# Mutating an antibody against a Nitrospirota STAS domain protein

The starting design is an antibody Fv set against a helical face and neighbouring loops of a STAS domain-containing protein from Nitrospirota. Every structure and outcome here is a computational prediction, and none comes from an assay.

Target: MEETPITSMIPEASILRPLGDLTIFEAAQFHADLLALHQQEGPLHIDLREVTCMDSSCVQLMVAATRSGRVTVQGYSSRIRDKFEQIGFAQFLPTQES

Starting design: VH: QVQLQQSGPELVRPGVSVKISCKGSGYTFTMNLMHWVKQSHAESLEWIGVISPGLGITNYNQKFKDKATMTVDISSSTAYLELARLTSEDSAIYYCARKEAMINALAYWGQGTLVTVSS VL: DIVMTQTPKFLLVSAGDKVTITCKASQSVSIGLTWYQQKPGQSPKLLIYYASDRYTGVPDRFTGSGYGTDFTFTISTVQAEDLAVYFCQQGLSRPWTFGGGTKVEIK

Here is the predicted structure of the unmutated complex.
């Protein structure tokens, strides 16, 4: 009963959890965070659950990060998905249904 | 190793301006936002704002918009906070701070700069 | 602005006691709640981020919990070196705002 669910065994250093807005004000820091994430070995995760909005600059940074083939993007709201669709990048968001 | 080194204490008269410096080292200055925080007394912390050193773009707490000006000098990896038309209410310790990579919290703080406004 | 109401303002405790500090937000900040420790004469030190995650090097006697508007910070067995002012801070919505602080003294 104290056993941790299997998903909580993912190393914290391999999960990036941005908080709040991801706009031009955050782009430089977001880029630096994506680079730091990629210094970790193994599968990488970006959890967008706490992201309230994204602009095109941060969407493009995230798309570039997913090109490594190591990144799972999860937790995004329908608002975030709609933004990706608006600017033509919906194919870079994996399906969240399971 | 990330270090934020601030300028020394300031004792100033009311009505003048002061400019505080914060030199960042041990990291890429242009890729990390710099925050400023005011501490008026032991139990009073207020967020002043944030500056993107690479873009020079600022975001201020509205309370400080007419009091504070944040700037950077990229060539020296130094952030500045200028406080205008000082009054006794501006007497405080002022901190620069930045977040840890991938963590949305302020992990690195300067040592603080005491500003004392005396009549 | 999101107002962070922190209680209590002051605690006088003995070494070994449990310390509990609460922080209430005027509107939801989800997990965007951070706890800092400030020892006398020092800058704030990050303890807990994302409401419950301990920063590197922070002893496990320090814990945080909560979501949305109601957050709790606990020192399970307080030690003499834990004498400090503790602050909560929300970082979800600008301007970022701090609680009023809790001064913890050890008798």
């Amino acid at each position: 009963m104290e056993e941790t669910p299997i998903t909580s065994m993912i190393p914290e250093a391999s999960i990036l959890r941005p908080l709040g807005d991801l706009t031009i004000f955050e782009a430089a820091q977001f880029h630096a965070d994506l680079l730091a994430l990629h210094q970790q070995e193994g599968p990488l995760h970006i959890d967008l659950r706490e992201v309230t909005c994204m602009d095109s600059s941060c969407v493009q940074l995230m798309v570039a990060a997913t090109r490594s083939g190591r990144v799972t993007v999860q937790g995004y709201s329908s608002r975030i998905r709609d933004k990706f669709e608006q600017i033509g990048f919906a194919q870079f968001l994996p399906t969240q249904e399971s | 190793q990330v270090q934020l080194q601030q300028s020394g204490p300031e004792l100033v008269r009311p009505g003048v301006s002061v400019k505080i410096s914060c030199k960042g080292s041990g990291y890429t200055f242009t890729m990390n936002l710099m925050h400023w925080v005011k501490q008026s007394h032991a139990e009073s912390l207020e967020w002043i704002g944030v500056i993107s050193p690479g873009l020079g773009i600022t975001n201020y707490n509205q309370k400080f918009k007419d009091k504070a000006t944040m700037t950077v000098d990229i060539s020296s990896s130094t952030a500045y906070l200028e406080l205008a038309r000082l009054t006794s209410e501006d007497s405080a310790i002022y901190y620069c701070a930045r977040k840890e990579a991938m963590i949305n919290a302020l992990a690195y703080w300067g040592q603080g700069t005491l500003v004392t406004v005396s009549s | 602005d999101i107002v962070m109401t922190q209680t209590p303002k002051f605690l006088l405790v003995s070494a070994g006691d449990k310390v509990t500090i609460t922080c209430k937000a005027s509107q939801s900040v989800s997990i965007g709640l951070t706890w800092y420790q400030q020892k006398p004469g020092q800058s704030p030190k990050l303890l807990i981020y994302y409401a419950s995650d301990r920063y590197t090097g922070v002893p496990d006697r320090f814990t945080g919990s909560g979501y949305g508007t109601d957050f709790t910070f606990t020192i399970s067995t307080v030690q003499a070196e834990d004498l400090a002012v503790y602050f909560c801070q929300q970082g979800l919505s600008r301007p970022w705002t701090f609680g009023g602080g809790t001064k913890v003294e050890i008798k």

Numbering is sequential along each chain. Heavy Met31, Asn32, Leu33, Lys99 and Met102 line the target's helical stretch from Gln29 to Leu37, while heavy CDR2 covers target Ile24 and Phe25. Light Tyr50 lies against target Arg17 and Leu19, and light Arg94 pairs with target Glu26. Each design is built from the running best and compared with it.

## Heavy CDR3 and the helical face

Q: What happens when heavy L33I/A101F is combined with light R94I?

A: The design is inferior by the score. Heavy Phe101 adds contact with target Ala32 and Ala36, but heavy position 33 loses its backbone hydrogen bond to target Gln29, and light Ile94 cannot keep the salt bridge to Glu26. The lost polar contacts may outweigh the added packing, though no mutation is isolated.

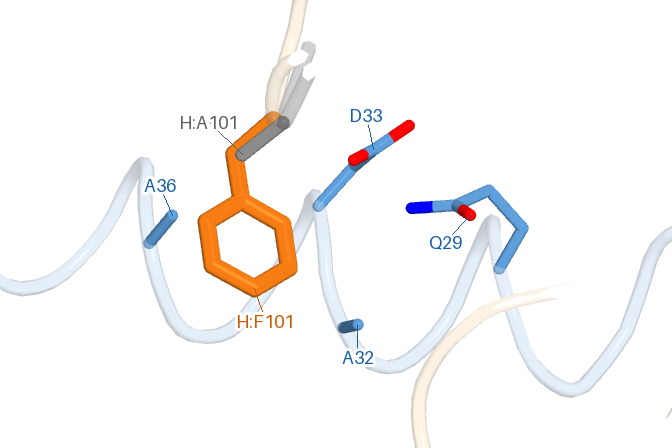
Heavy A101F near target Gln29, Ala32, Asp33 and Ala36, with the old side chain gray, the new one orange and target residues blue. In every panel, a dashed line is a polar contact in that particular model; the text counts only contacts that most of the models share.

Q: How does heavy M102R, in CDR3, fare alone?

A: It is predicted to impair binding. Methionine rests against target Leu16, Asp33, Ala36 and Leu37. Arginine keeps Leu16 and Leu37 and hydrogen-bonds to the Ala13 backbone, but gives up Ala36 and Asp33, including a backbone hydrogen bond. Its charge finds no salt bridge here, which may make the exchange costly.

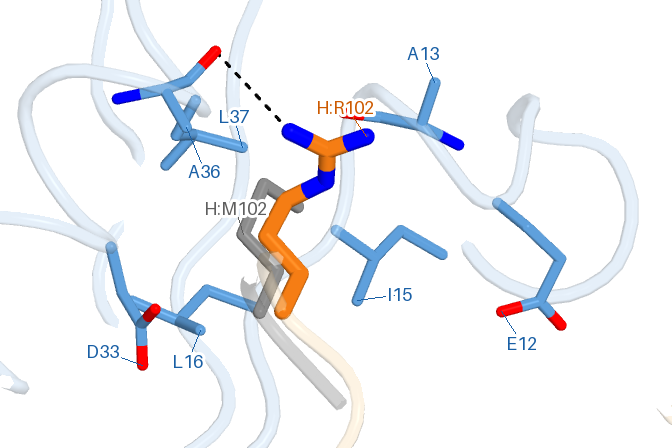
Heavy M102R among target Ala13, Leu16, Asp33, Ala36 and Leu37.

## Around target Phe25 and Glu26

Q: What does heavy S52N do in CDR2?

A: It is superior by the score and becomes the running best. Serine only grazes target Ala28, whereas the longer asparagine lies against Phe25 and hydrogen-bonds to its backbone. Heavy Leu33 also reaches Phe25. These gains apparently outweigh the loss of heavy Asn32's bond to target Gln29 and heavy Leu55's contact with Ile24.

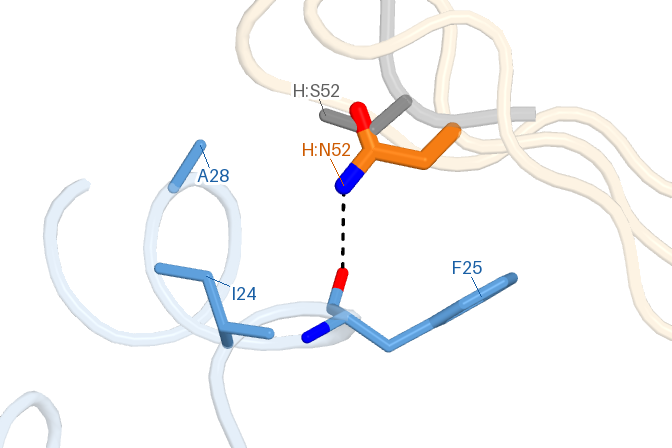
Heavy S52N beside target Ile24, Phe25 and Ala28.

Q: And heavy N52L, at the same position?

A: The design is far inferior by the score. Leucine is similar in size and touches target Phe25 and Ala28, but its side chain cannot hydrogen-bond. Together with the serine comparison, this suggests that the position rewards a polar group able to reach the Phe25 backbone.

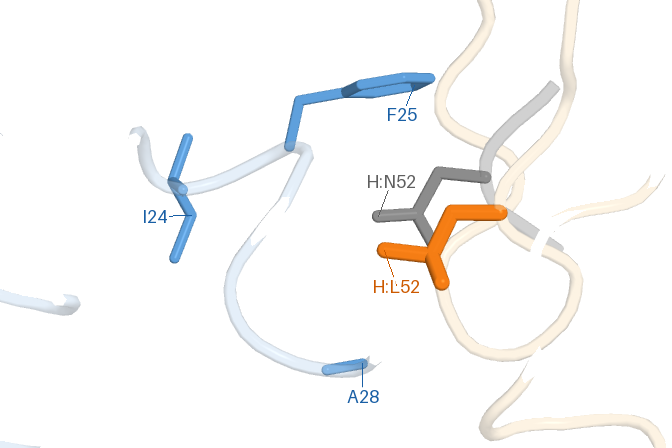
Heavy N52L with target Ile24, Phe25 and Ala28.

Q: What follows from light R94N, in CDR3?

A: It is predicted to impair binding greatly. Short, neutral asparagine makes no lasting contact with the target, so the salt bridge to Glu26 disappears. Heavy Asn32 and Leu55 recover their earlier contacts, seemingly too little to replace the charge pair.

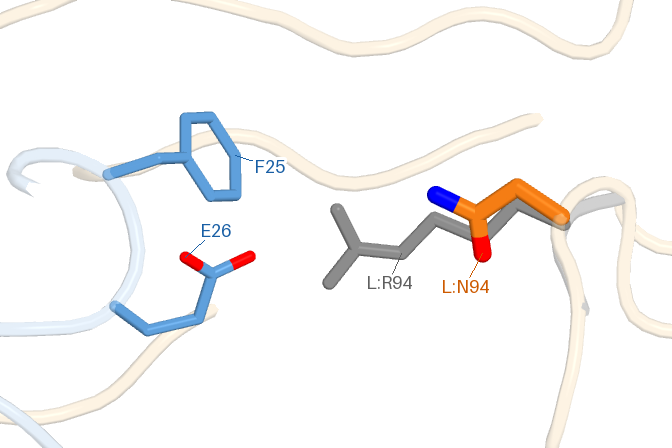
Light R94N near target Phe25 and Glu26.

Q: How does light Y49V/R94Y, pairing a framework mutation with one in CDR3, compare?

A: By the score, it is far inferior. Light Tyr94 only skims target Phe25 and Glu26, while light position 49 trades a faint contact with Glu12 for one with Pro11. The missing salt bridge is again a likely cause, although the framework mutation may contribute.

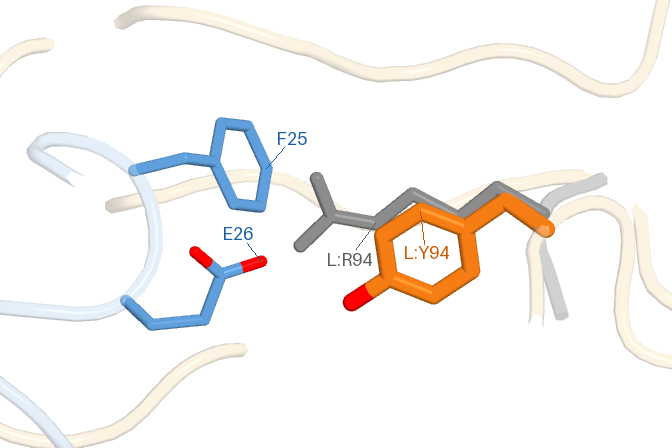
Light R94Y near target Phe25 and Glu26.

## The target loop from Glu12 to Leu19

Q: What comes of heavy M102R/N104Q together with light D53N?

A: The combination is predicted to improve binding and is carried forward. Heavy Arg102 now forms a salt bridge with target Glu12, hydrogen-bonds to the backbone of Glu12, Ala13 and Ile15, and keeps the backbone bond to Asp33. Heavy Gln104 adds a bond to the Leu19 backbone. Light Asn53 removes a negative charge beside Glu12, and light Tyr49 gains a hydrogen bond to that glutamate.

Since M102R alone was inferior, its surroundings seem to matter. Removing the aspartate may free Glu12 to pair with arginine, but no single mutation can take the credit.

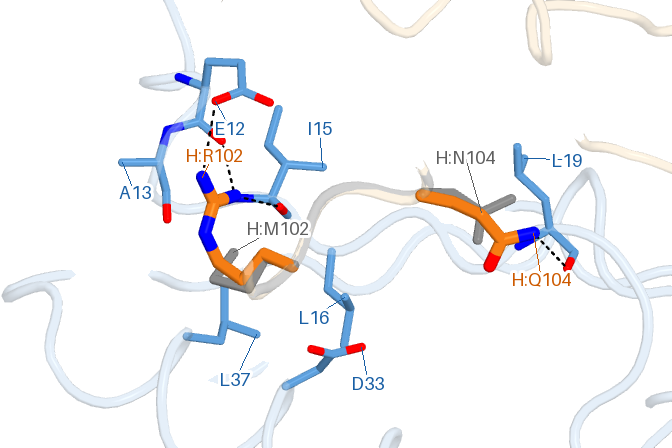
Heavy M102R/N104Q with target Glu12, Ala13, Ile15, Leu16, Leu19 and Asp33.

Q: What is the effect of light Y50K, in CDR2?

A: A large impairment of binding is predicted. Tyrosine lies against target Arg17 and Leu19 and hydrogen-bonds to the Arg17 backbone. The variant cannot be placed reliably, so its contacts are unknown. Losing the ring and bringing a positive charge near Arg17 could both hurt.

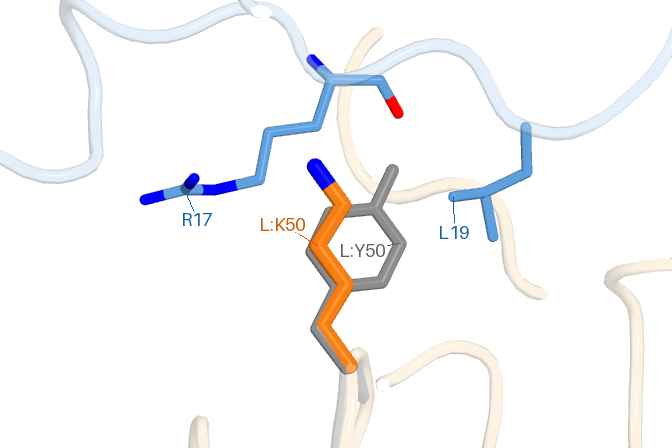
Light Y50K, laid onto the earlier design's pose, beside target Arg17 and Leu19.

Q: Where does light Y49W/R94K land?

A: It is far inferior by the score. Light Lys94 keeps the salt bridge to target Glu26, but light Trp49 loses the hydrogen bond to Glu12. The salt bridges from heavy Lys99 to Asp33 and heavy Arg102 to Glu12 also vanish. The bulkier ring may disturb this network, though lysine's share of the loss is unresolved.

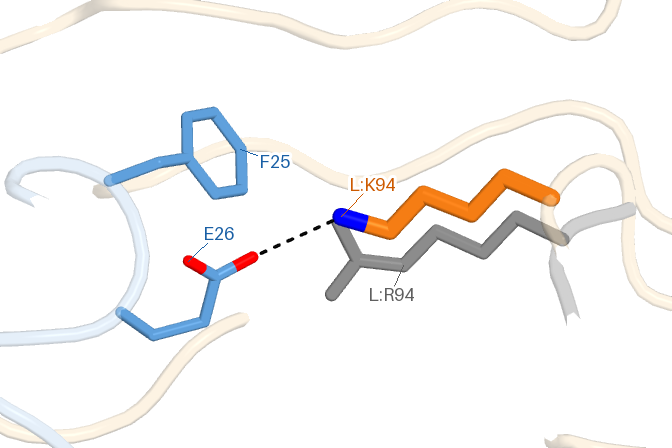
Light R94K near target Phe25 and Glu26.

## The heavy chain along target Gln29 and Ala32

Q: How does heavy N32H/K99R, spanning CDR1 and CDR3, perform?

A: It is superior by the score and takes over as the running best. Heavy Arg99 keeps the salt bridge to target Asp33 and adds a hydrogen bond to Gln29, as its broad guanidinium group can serve several partners. Heavy His32 merely brushes target Ala32. The contacts point toward arginine, but the two mutations are not tested apart.

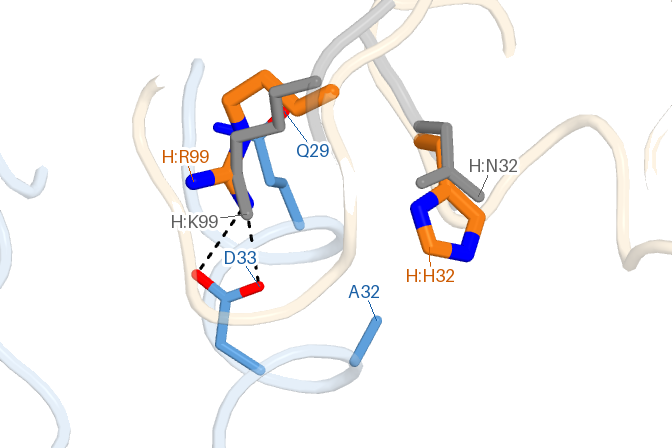
Heavy N32H/K99R with target Gln29, Ala32 and Asp33.

Q: What does heavy L33I, in CDR1, do by itself?

A: This mutation is predicted to impair binding. Isoleucine still touches target Phe25 and Gln29 and gains a backbone hydrogen bond to Gln29, but heavy Arg99 loses its own bond to that residue. Branching nearer the backbone may shift the local fit.

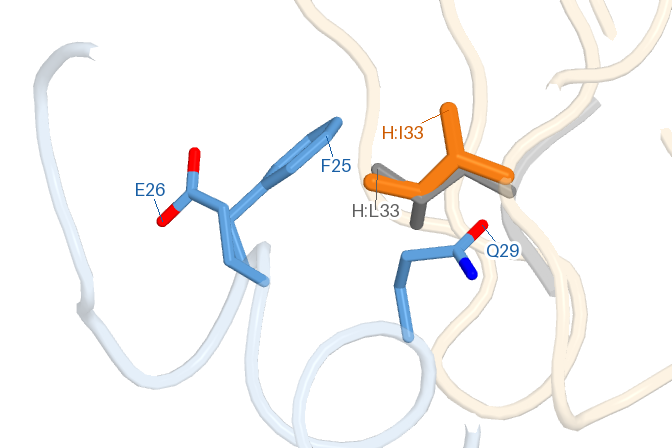
Heavy L33I beside target Phe25, Glu26 and Gln29.

Q: What about heavy M31S/I57A, which shortens side chains in CDR1 and CDR2?

A: The design is about level by the score, and the running best stays. Heavy Ser31 gives up methionine's packing against target His31 and Ala32. Heavy Ala57 still reaches Phe25, although heavy Asn59 no longer does, and light Leu92 gains contact with Leu19. Neither larger side chain appears essential.

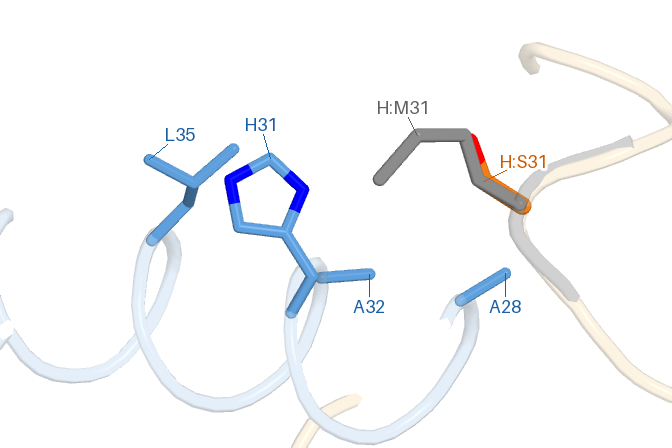
Heavy M31S near target Ala28, His31, Ala32 and Leu35.

Q: And heavy M31S alone?

A: Predicted binding is essentially unchanged, and the mutation is not kept. Serine makes only glancing contact with target Ala28, Gln29 and Ala32, so methionine's packing seems to contribute little.

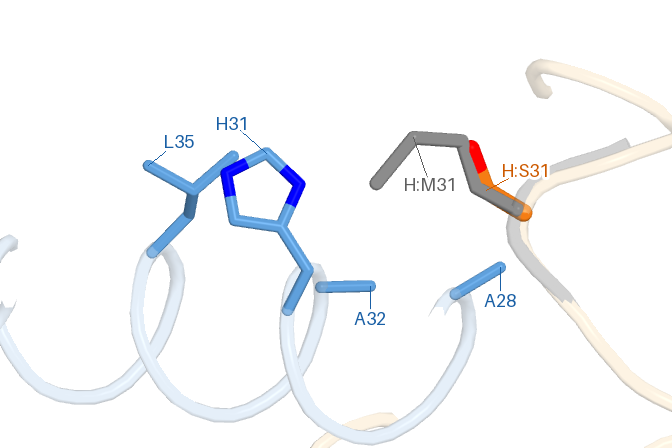
Heavy M31S with target Ala28, His31, Ala32 and Leu35.

Q: How does heavy M31F/T58R fare with light N53D?

A: It is inferior by the score. Heavy Phe31 exchanges the packing against target His31 and Ala32 for a backbone hydrogen bond with Gln29, and heavy position 58 stays marginal to Phe25. Light Asp53 puts a negative charge back beside Glu12. Repulsion is a plausible cause, though it is not isolated.

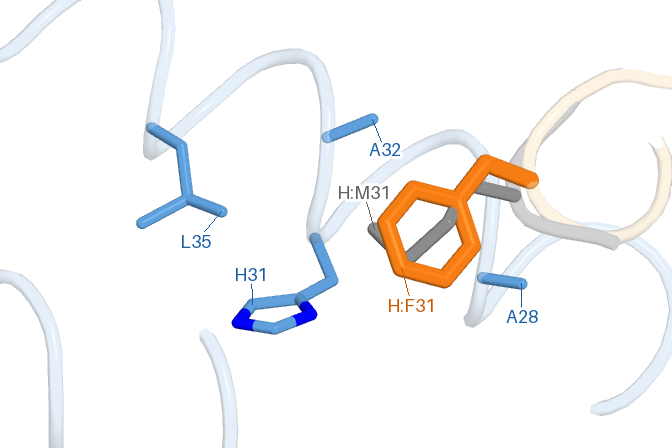
Heavy M31F beside target Ala28, His31, Ala32 and Leu35.

## The light chain near target Leu19

Q: What results from heavy A107G with light G91M, one in each CDR3?

A: The score is about the same, so the running best stands. Heavy position 107 stays clear of the target, and light position 91 hardly reaches Leu19 with either residue. Heavy Gln104 loses its bond to the Leu19 backbone, perhaps offset by new packing from heavy Arg102 and light Leu92.

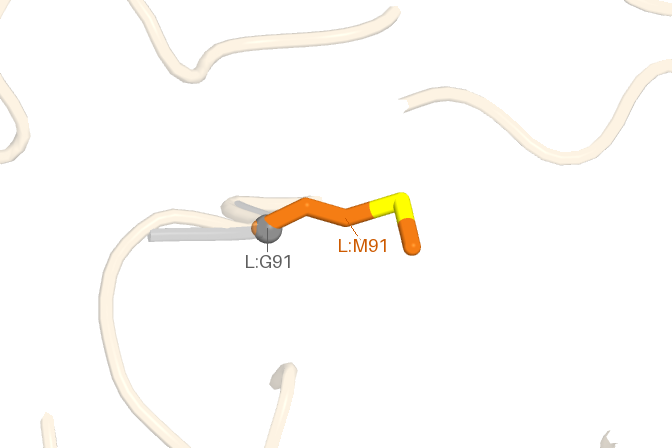
Light G91M, with no target residue close enough to be drawn.

Q: What does light G32V do in CDR1?

A: It is predicted to impair binding severely. Glycine only grazes target Leu19, and the variant yields no dependable pose, so the contacts do not explain the loss. Valine might crowd the interface or strain a loop shape that glycine permits.

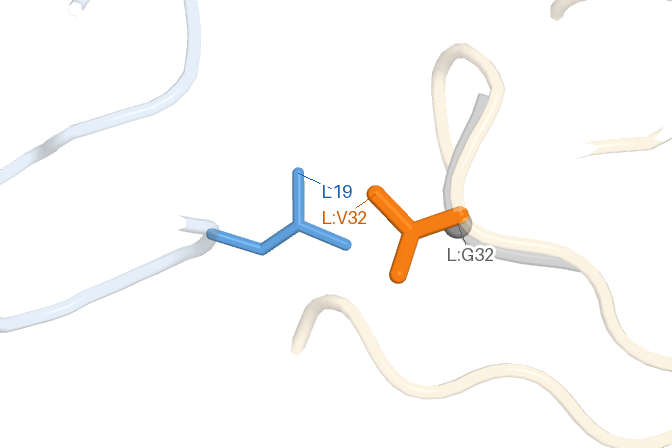
Light G32V, laid onto the earlier design's pose, near target Leu19.

Q: How does light Y50L/L92K/R94M compare?

A: The design is far inferior by the score, and its placement is uncertain. Light Leu50 lacks the hydroxyl and ring that tyrosine offers target Arg17 and Leu19, and light Met94 has no charge for Glu26. Both losses fit earlier results, while the effect of light Lys92 is unknown.

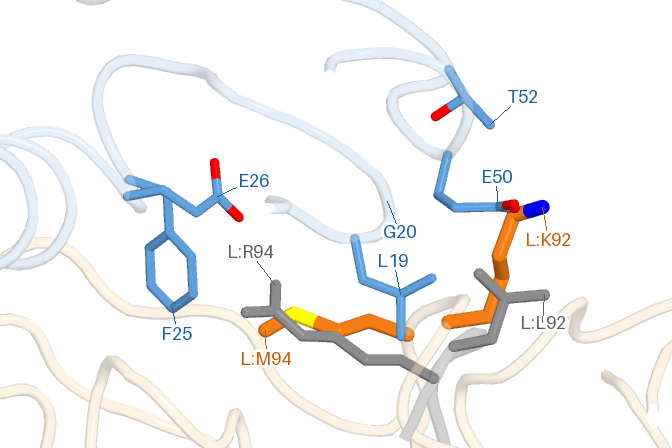
Light L92K/R94M with target Leu19, Gly20, Phe25, Glu26 and Glu50.

Q: What happens with heavy L33H/R102I and light L92T?

A: Binding is predicted to be greatly impaired. Heavy His33 gains a hydrogen bond to the target's Phe25 backbone, and light Thr92 remains peripheral. Heavy Ile102 keeps hydrophobic contact with Leu16 and Leu37 but loses the Glu12 salt bridge and the bonds to that loop's backbone. Heavy Arg99 and Gln104 also lose hydrogen bonds. The combined polar losses probably dominate.

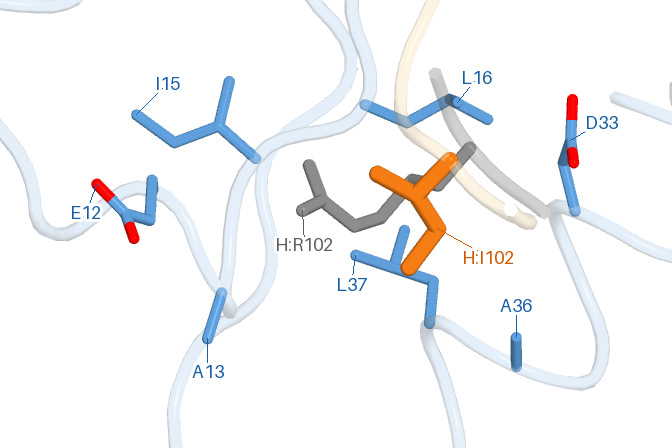
Heavy R102I among target Glu12, Ile15, Leu16, Asp33, Ala36 and Leu37.

## What this target wants from a binder

The best design overall carries heavy N32H/S52N/K99R/M102R/N104Q and light D53N. It is far superior to the start by the score, and its interface is predicted with confidence.

Final design: VH: QVQLQQSGPELVRPGVSVKISCKGSGYTFTMHLMHWVKQSHAESLEWIGVINPGLGITNYNQKFKDKATMTVDISSSTAYLELARLTSEDSAIYYCARREARIQALAYWGQGTLVTVSS VL: DIVMTQTPKFLLVSAGDKVTITCKASQSVSIGLTWYQQKPGQSPKLLIYYASNRYTGVPDRFTGSGYGTDFTFTISTVQAEDLAVYFCQQGLSRPWTFGGGTKVEIK

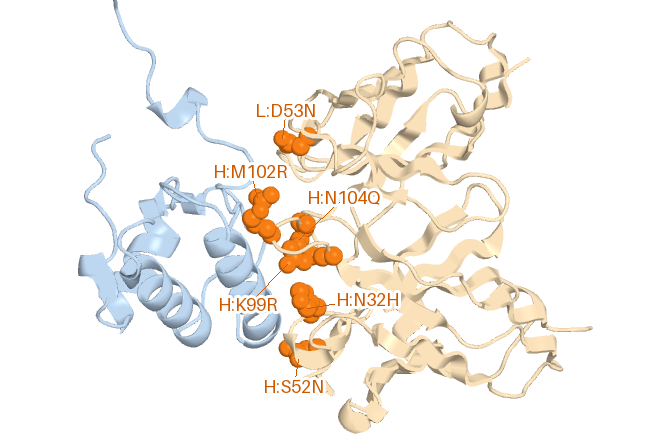
The whole final complex, with the target pale blue, the binder pale orange and side chains that differ from the start as orange spheres.

The predictions favor long, positive side chains facing the target's acids: light Arg94 for Glu26, heavy Arg99 for Asp33 and Gln29, and heavy Arg102 for Glu12. Arg102 is favored only in the company of other changes, including a neutral residue at light 53.

They also favor polar groups that reach exposed target backbone, notably heavy Asn52 at Phe25 and light Tyr50 at Arg17. Heavy Leu33 suits Phe25 and Gln29, and light 32 is best left as glycine. Heavy 31 and 57 tolerate smaller side chains.

The changes to avoid, by these predictions, are removing the charge at light 94, replacing heavy Asn52 with leucine and giving up light Tyr50. With less certainty, the same goes for replacing light Tyr49 or placing an acid beside target Glu12.